Biochemist: The target is a bacterial flagellar protein, and the starting design is a 70-residue minibinder.

Target: MSDSVNVRNCRKCGRIFNYVVGPILCPRCVEEQEKVFQVVKEYVIEHHGADIAEVSRECNVEPSQIQQWIREERLQFADDSPIRIPCEGCGAMIRSGRYCDKCKAAMTNGFREAMGVNKQPAAPTRQPSRNISERDRMRYL

Starting design: NTFLEFLAFLTPEEYEILLEAVKKFGPEKFEEAAEKYADRYMKLPKTDGPNYGYYFMTDFPKLLLEAMEQ

The two are predicted to dock like this:
């Protein structure tokens, strides 16, 4: 079922590379982007009041890249940070991820309905997992 | 539980693909197909680099459809 080599063009430099998983970037561009990520991460830790425009300007990074890292939940901000991006479900301004809590709840409910899982709140079918010592939100790791 | 948290990584389009697959083939087929890919998930790079779990999950609805159609 899995085919042979999955060849893609790097979205940054255009080079052809063998794609497996991750961003559509060749290994060299991934490495370069990760260096920039560290600069941005350090900047936002040091500058709680910075908005996306300031981070973009001071770190020389496109605002869309900052937004992508926020959606990936790789950047975290202080509670007093002004940084917000729009929820992809409803447009409400959020601090992390793709969706506000309301849209997340709606997605969870829609998936449960599709699975036919209408559980009583007191006894979910979900077992304590052989889940792993990991944090529960990363059980698949 | 943990899979529910991964739903939030999907774009609206990817989420709809997942819902269609589950509705079409049912929850037992979903669970069988999901287990088929669990080993791949555990082998993802676990460095301080890109969130490879995020990217894997955004491909998962299509992978699930392929597996369930077999």
């Amino acid at each position: 079922m899995s085919d042979s080599v999955n060849v893609r063009n790097c979205r940054k430099c255009g080079r052809i590379f063998n794609y497996v998983v991750g961003p559509i970037l060749c290994p060299r561009c991934v490495e370069e982007q990760e260096k920039v990520f560290q600069v941005v991460k350090e900047y936002v830790i040091e500058h709680h009041g910075a908005d996306i425009a300031e981070v973009s300007r001071e770190c020389n990074v496109e605002p869309s890249q900052i937004q992508q890292w926020i959606r990936e939940e790789r950047l975290q901000f202080a509670d007093d940070s002004p940084i917000r991006i729009p929820c992809e479900g409803c447009g409400a301004m959020i601090r992390s991820g793709r969706y506000c809590d309301k849209c997340k709840a709606a997605m969870t409910n829609g998936f449960r309905e599709a699975m036919g899982v209408n559980k009583q709140p007191a006894a979910p079918t979900r077992q304590p997992s052989r889940n792993i010592s990991e944090r529960d939100r990363m059980r698949y790791l | 539980n943990t899979f529910l948290e991964f739903l939030a990584f999907l774009t609206p389009e990817e989420y709809e693909i997942l819902l269609e697959a589950v509705k079409k083939f049912g929850p037992e087929k979903f669970e069988e197909a999901a287990e088929k890919y669990a080993d791949r998930y555990m082998k993802l790079p676990k460095t301080d680099g890109p969130n490879y779990g995020y990217y894997f999950m955004t491909d998962f609805p299509k992978l699930l459809l392929e597996a369930m159609e077999q």

How does the binder sit?

Structural biologist: None of these binders has been made or assayed, so all structures and outcomes are predictions. The binder has four helices. Its F3, L4, L7, L18, L19 and F30 gather around target F111, while its V22, P27, F30 and E31 meet target M115. The backbone of binder F9 and L10 hydrogen-bonds to target R98 and Y99. Further along, the binder's stretch from L44 to Y55 lies against target V21 to P23, E72 and R74.

Biochemist: How do you rate N1W with P50A as a first step?

Structural biologist: Most likely harmful to predicted binding. Binder P50, in the loop before helix 4, rests against target P23, V30 and E34, and alanine loses all of these. The pose shifts, breaking the loop's hydrogen bonds to target R74 and E72, though binder D59 picks up target V21 and G22. Position 1 has no lasting contact either way. Losing the rigid proline ring is a plausible cause, but the mutations aren't separated.

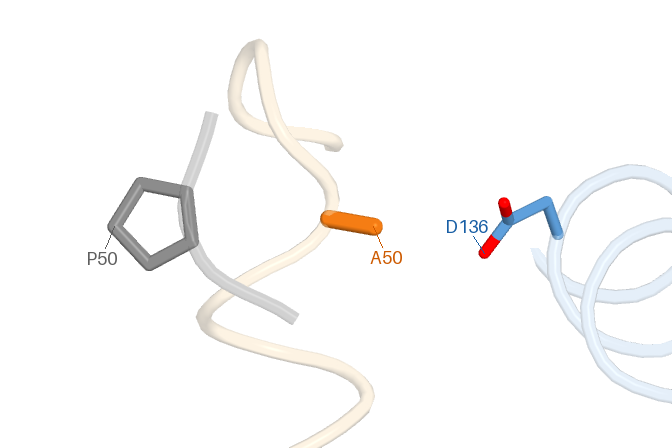
P50A near target D136, with the old binder laid onto the new pose, the old side chain gray, the new one orange and target residues blue. Dashes in these pictures mark polar contacts in a single prediction; some don't hold up in repeat predictions, and the text doesn't count them.

Biochemist: Is binding preserved in the F3Q variant?

Structural biologist: Yes, essentially, according to the prediction. In helix 1, F3 lies against target F111 and Y140, while polar glutamine finds no stable partner. The pose shifts and binder F9 leaves target E73. The ring seems dispensable, perhaps because other residues still cover F111.

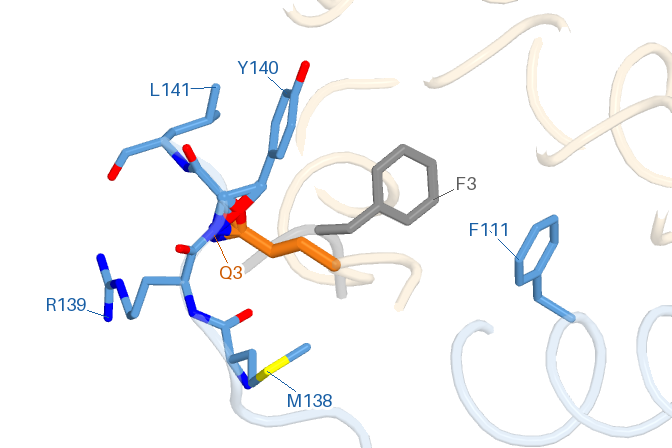
F3Q with target F111 and M138 to L141.

Biochemist: What affinity change is expected for F3W with Y55W?

Structural biologist: None to speak of is predicted. W3 only grazes target L141. In helix 4, W55 keeps tyrosine's contacts with target G22 and P23, adds V21 and still hydrogen-bonds to E72, as suits another aromatic donor. The pose shifts, however, and binder F9, L44 and P50 each lose some packing.

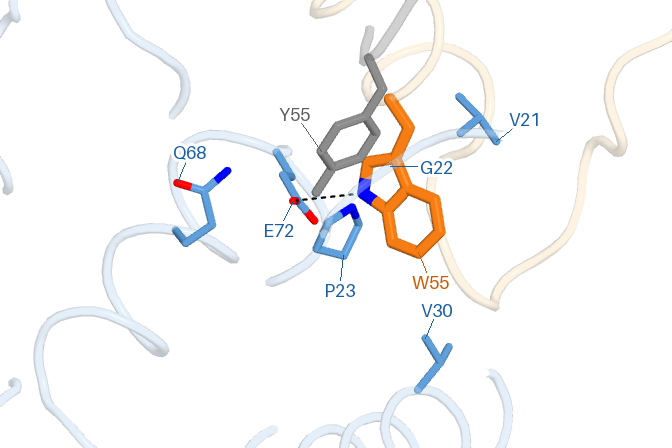
Y55W with target V21, G22, P23 and E72.

Biochemist: Were the binder to carry K46R and D48E, how would it fare?

Structural biologist: Likely on par with the best design so far. Both loop mutations conserve charge. Position 46 stays free of the target, and E48 loses the backbone hydrogen bond that D48 makes to target R74, apparently at little cost.

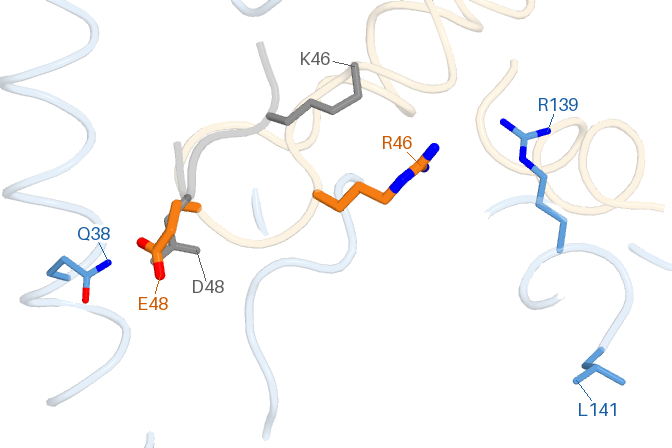
D48E and K46R with target Q38, R139 and L141.

Biochemist: Does F3S with L10V raise, lower or preserve binding?

Structural biologist: It preserves predicted binding. Serine trades the ring's contacts for target R137. Binder V22 gains target F111, while binder F9 and L44 lose packing. In the loop after helix 1, V10 keeps the hydrogen bond to target Y99, which uses the binder's backbone and so need not depend on leucine.

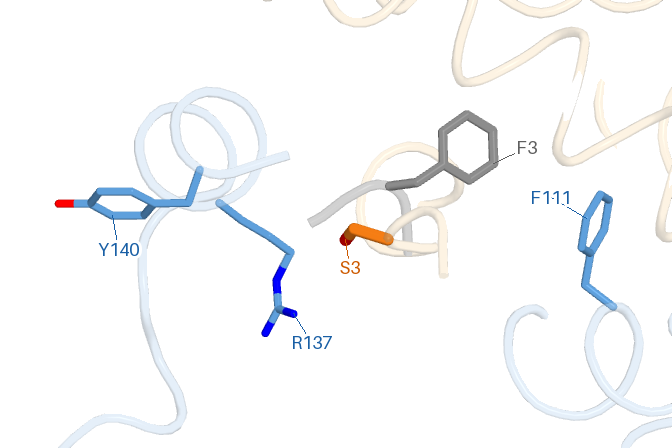
F3S with target F111, R137 and Y140.

Biochemist: How do you rate R40S?

Structural biologist: Neutral, most likely. R40, in helix 3, merely brushes target S2, so little is given up when the shorter serine makes no contact.

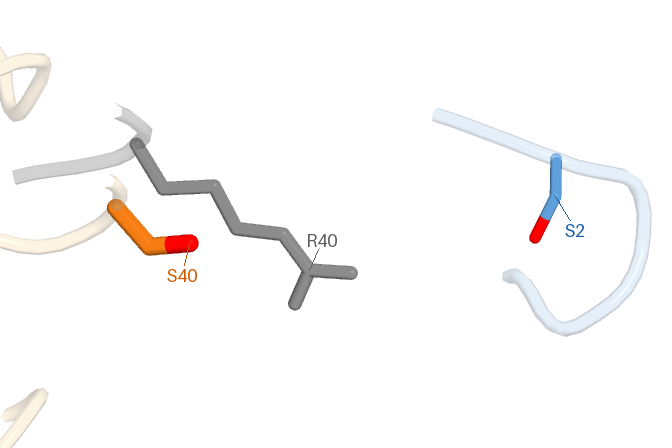
R40S with target S2.

Biochemist: Is binding preserved with A8L and Y54L?

Structural biologist: Yes, modelled binding is essentially unchanged. In helix 1, L8 rests on target K104 as alanine does. In helix 4, L54 has neither ring nor hydroxyl, and loses packing against target E72 and R98 and hydrogen bonds to Q68 and R98. Binder K23 and N51 also lose contacts. The contacts don't explain why this costs so little.

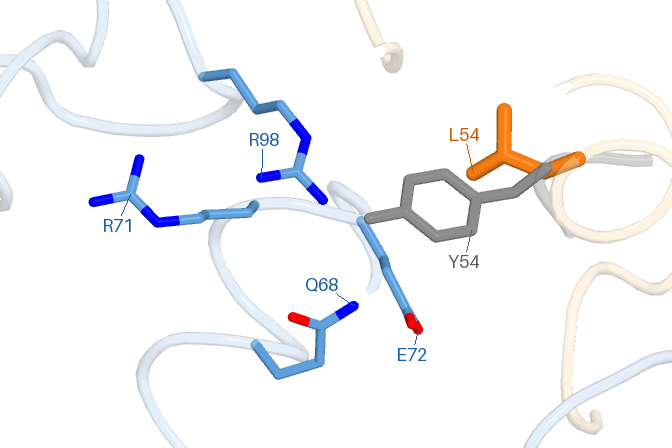
Y54L with target Q68, R71, E72 and R98.

Biochemist: What is the expected affinity change for P12Y with Y15M?

Structural biologist: A predicted decrease. Both sit in helix 2. Y12 gives up proline's contact with target E88, keeps Y99, adds a backbone hydrogen bond to it and reaches G89 and M107. M15 lies against target M107 and F111 but cannot replace tyrosine's hydrogen bonds to their backbone. Losing either that hydroxyl or the proline near the helix's start could be responsible.

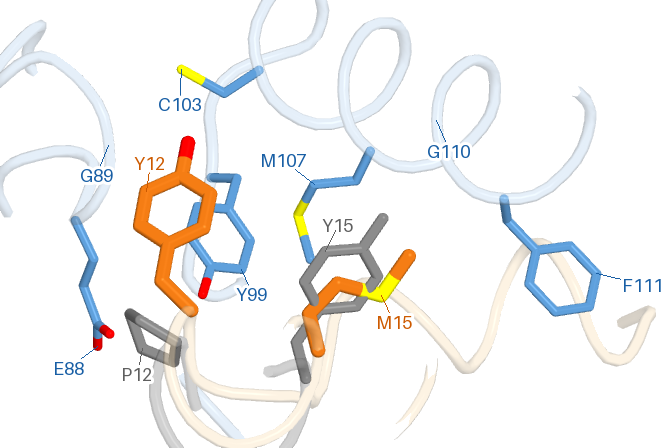
P12Y and Y15M with target E88, G89, Y99, M107 and F111.

Biochemist: How would a binder carrying E5D and K23E fare?

Structural biologist: Probably level with the best design so far. Position 5, in helix 1, engages nothing with either acid. In helix 2, K23 leans on target A114 and glutamate doesn't, suggesting that contact is minor.

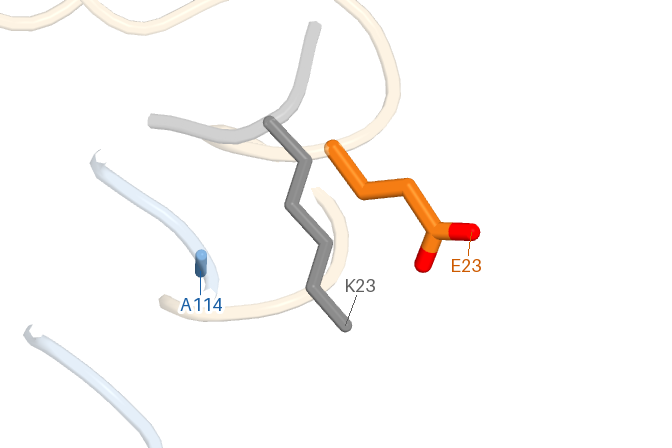
K23E with target A114.

Biochemist: Do N1S and T11S raise, lower or preserve binding?

Structural biologist: They raise predicted binding, and both are carried forward in the best design so far. Position 1 still has no settled contact, and S11, in the loop before helix 2, skims target E88, R98 and Y99 just as threonine does. The contacts reveal neither the reason nor which mutation matters.

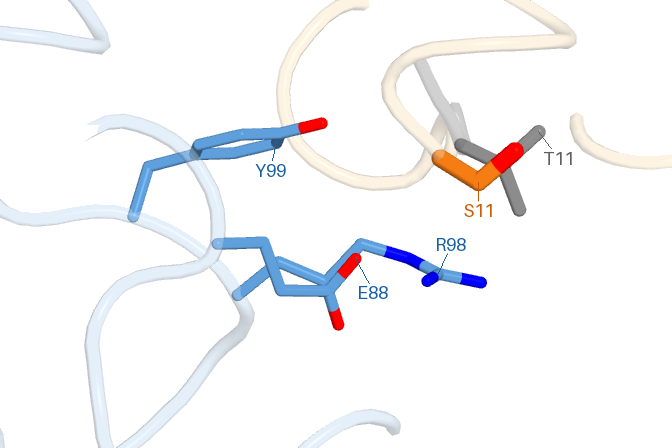
T11S with target E88, R98 and Y99.

Biochemist: On that design, how do you rate A8F?

Structural biologist: Most likely neutral. The ring keeps alanine's contact with target K104 and extends to M107. There seems to be room for a larger hydrophobic group, but no reward for it.

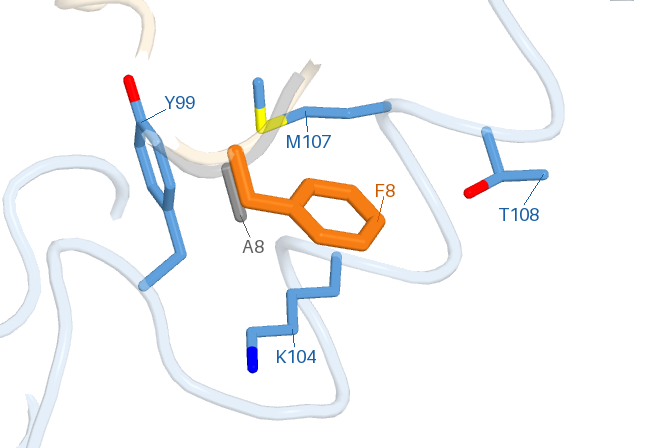
A8F with target Y99, K104, M107 and T108.

Biochemist: Is binding preserved with L10M and L63I?

Structural biologist: It is predicted to hold about steady. M10 retains the backbone hydrogen bond to target Y99, as valine does. In helix 4, I63 loses leucine's contact with target M1. Elsewhere, binder F3 gains target M138 and binder Y55 hydrogen-bonds to target Q68, with no net benefit.

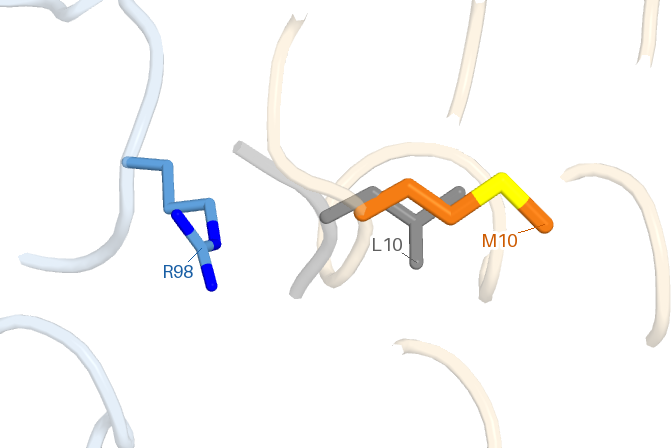
L10M with target R98.

Biochemist: What affinity change is expected for G53M?

Structural biologist: A computed increase, so G53M joins the best design so far. Neither residue has a persistent target contact. Position 53 is in helix 4, and methionine favors helices more than flexible glycine does, so it may steady the segment presenting binder Y52, Y54 and Y55. That is only an inference.

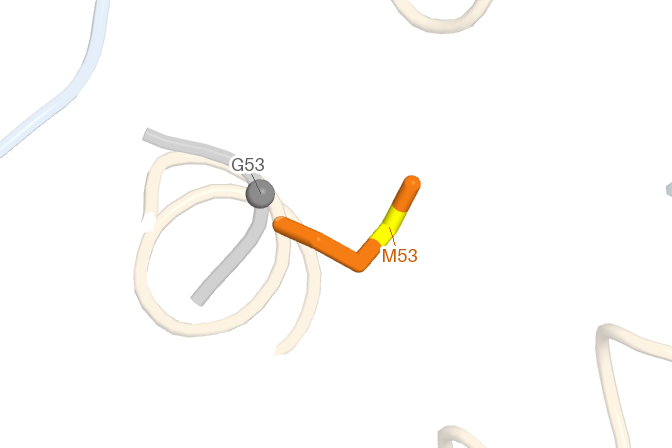
G53M, with no target residue close enough to be drawn.

Biochemist: Were the binder to carry A8F and F9S, how would it fare?

Structural biologist: Likely worse than the best design so far. F8 again reaches target K104 and M107. At the end of helix 1, S9 keeps the backbone hydrogen bond to target R98 but loses the ring's packing against E73. The pose shifts, and binder L4 leaves target F111. Since A8F alone is neutral on the previous design, suspicion falls on F9S. Other steps lose the E73 contact harmlessly, so the ring may also help position helix 1.

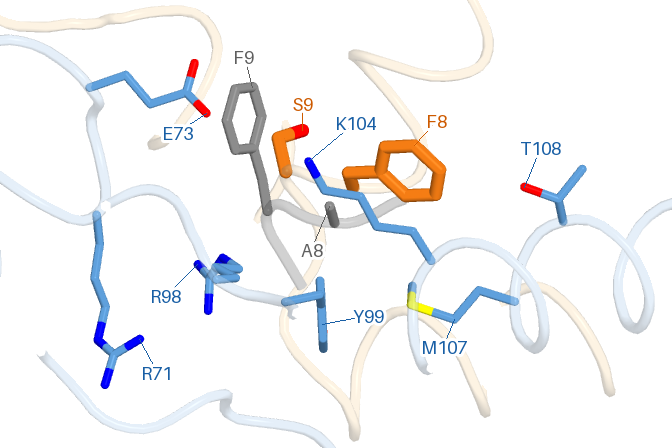
A8F and F9S with target E73, R98, K104 and M107.

Biochemist: Does F6N with A38V raise, lower or preserve binding?

Structural biologist: It raises modelled binding, and both mutations are kept. F6 in helix 1 grazes target R137, and A38 in helix 3 grazes target R135. Neither replacement holds a contact, so the interface offers no clear explanation. An effect within the binder is possible, from either mutation or both.

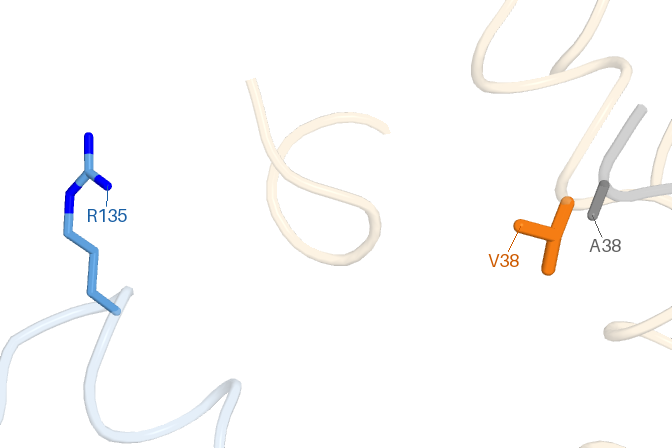
A38V with target R135.

Biochemist: How do you rate A8K with G49A?

Structural biologist: Very harmful to binding, by the prediction. The pose shifts, and position 8 leaves target K104 and only brushes G22. In the loop, A49 loses glycine's backbone hydrogen bond to target R74. Binder P50 comes off target V30 and E34, and binder F3 off target L141. Leucine and phenylalanine fit at position 8, so lysine's charge beside K104 is more suspect than its size. Equally, the loop may need a backbone shape that favors glycine.

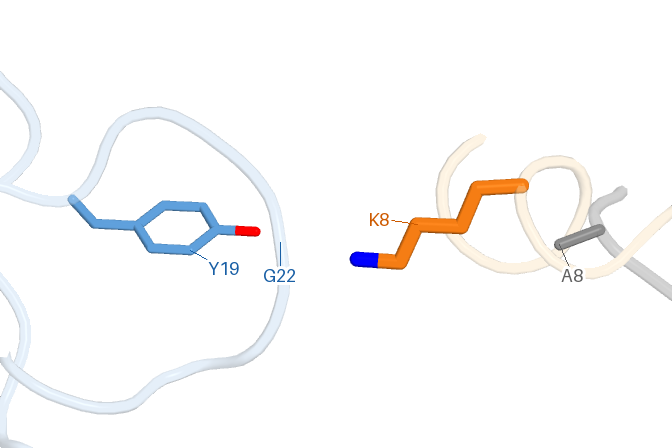
A8K with target Y19 and G22, the old binder laid onto the new pose.

Biochemist: Is binding preserved with L18M and K23Y?

Structural biologist: Yes, essentially preserved in the prediction. In helix 2, M18 takes over leucine's contact with target F111, and Y23 takes over lysine's with target A114. Both offer nonpolar surface that presumably does the same job.

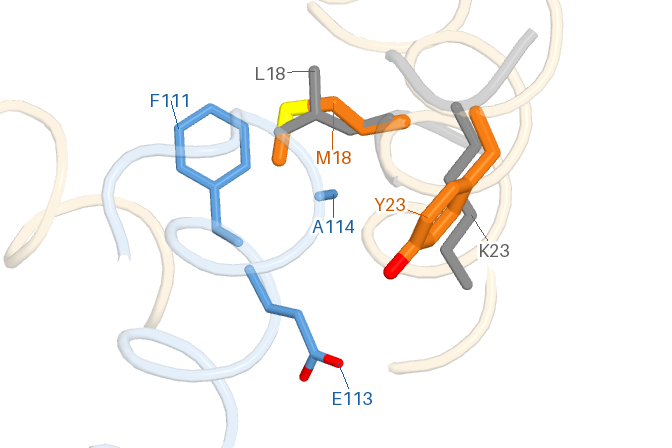
K23Y and L18M with target F111, E113 and A114.

Biochemist: What is the expected affinity change for F30K?

Structural biologist: A decrease is predicted. In helix 3, F30 spans target F111 and M115, while lysine keeps only M115. Binder P27 and E31 also let go of M115, and binder D48 loses its bond to target R74, though binder P45 gains target V21. A flexible, charged side chain probably suits this hydrophobic patch poorly.

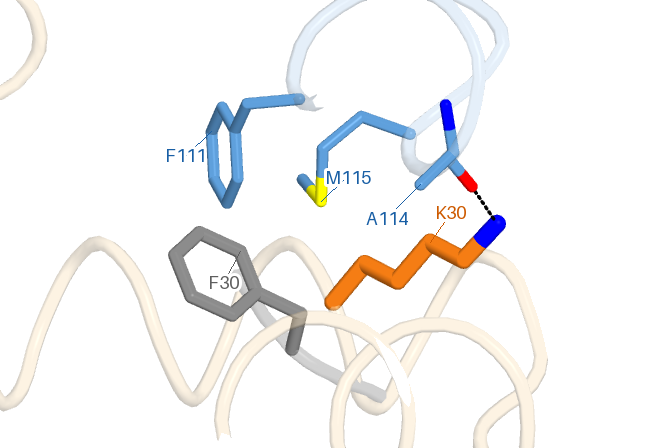
F30K with target F111, A114 and M115.

Biochemist: Which design comes out best overall?

Structural biologist: The one carrying N1S, F6N, T11S, A38V and G53M. It is predicted to bind far better than the starting design, with a confidently modelled interface.

Final design: STFLENLAFLSPEEYEILLEAVKKFGPEKFEEAAEKYVDRYMKLPKTDGPNYMYYFMTDFPKLLLEAMEQ

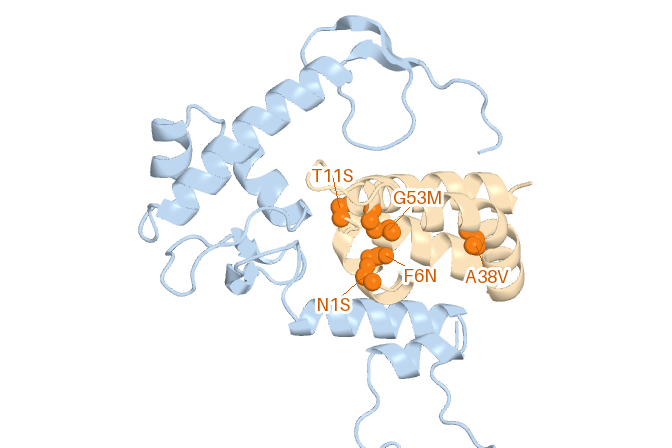
The final complex, with the target pale blue, the binder pale orange and side chains that differ from the start as orange spheres.

Biochemist: So what does this target want from a binder?

Structural biologist: The predictions favor hydrophobic cover for target F111 and M115, supplied by binder L4, L7, L18, L19, V22 and an aromatic F30. They favor keeping binder F9, P12 and Y15, with backbone hydrogen bonds to target R98 and Y99 and a tyrosine hydroxyl for the target's backbone at M107 and F111. They also favor the binder's G49 and P50 loop against target R74, P23, V30 and E34, followed by an aromatic donor at binder position 55 for target E72. Much of this rests on paired mutations, so individual roles remain uncertain.

Binder positions 3, 10, 23 and 54 tolerate the replacements tried, and position 8 accepts larger hydrophobic residues. The predictions argue against lysine at 30 and, less separably, lysine at 8, serine at 9, alanine at 49 or 50, and replacing P12 and Y15 together. Every predicted gain comes from positions with little or no target contact, which favors keeping the main contacts and refining the residues around them.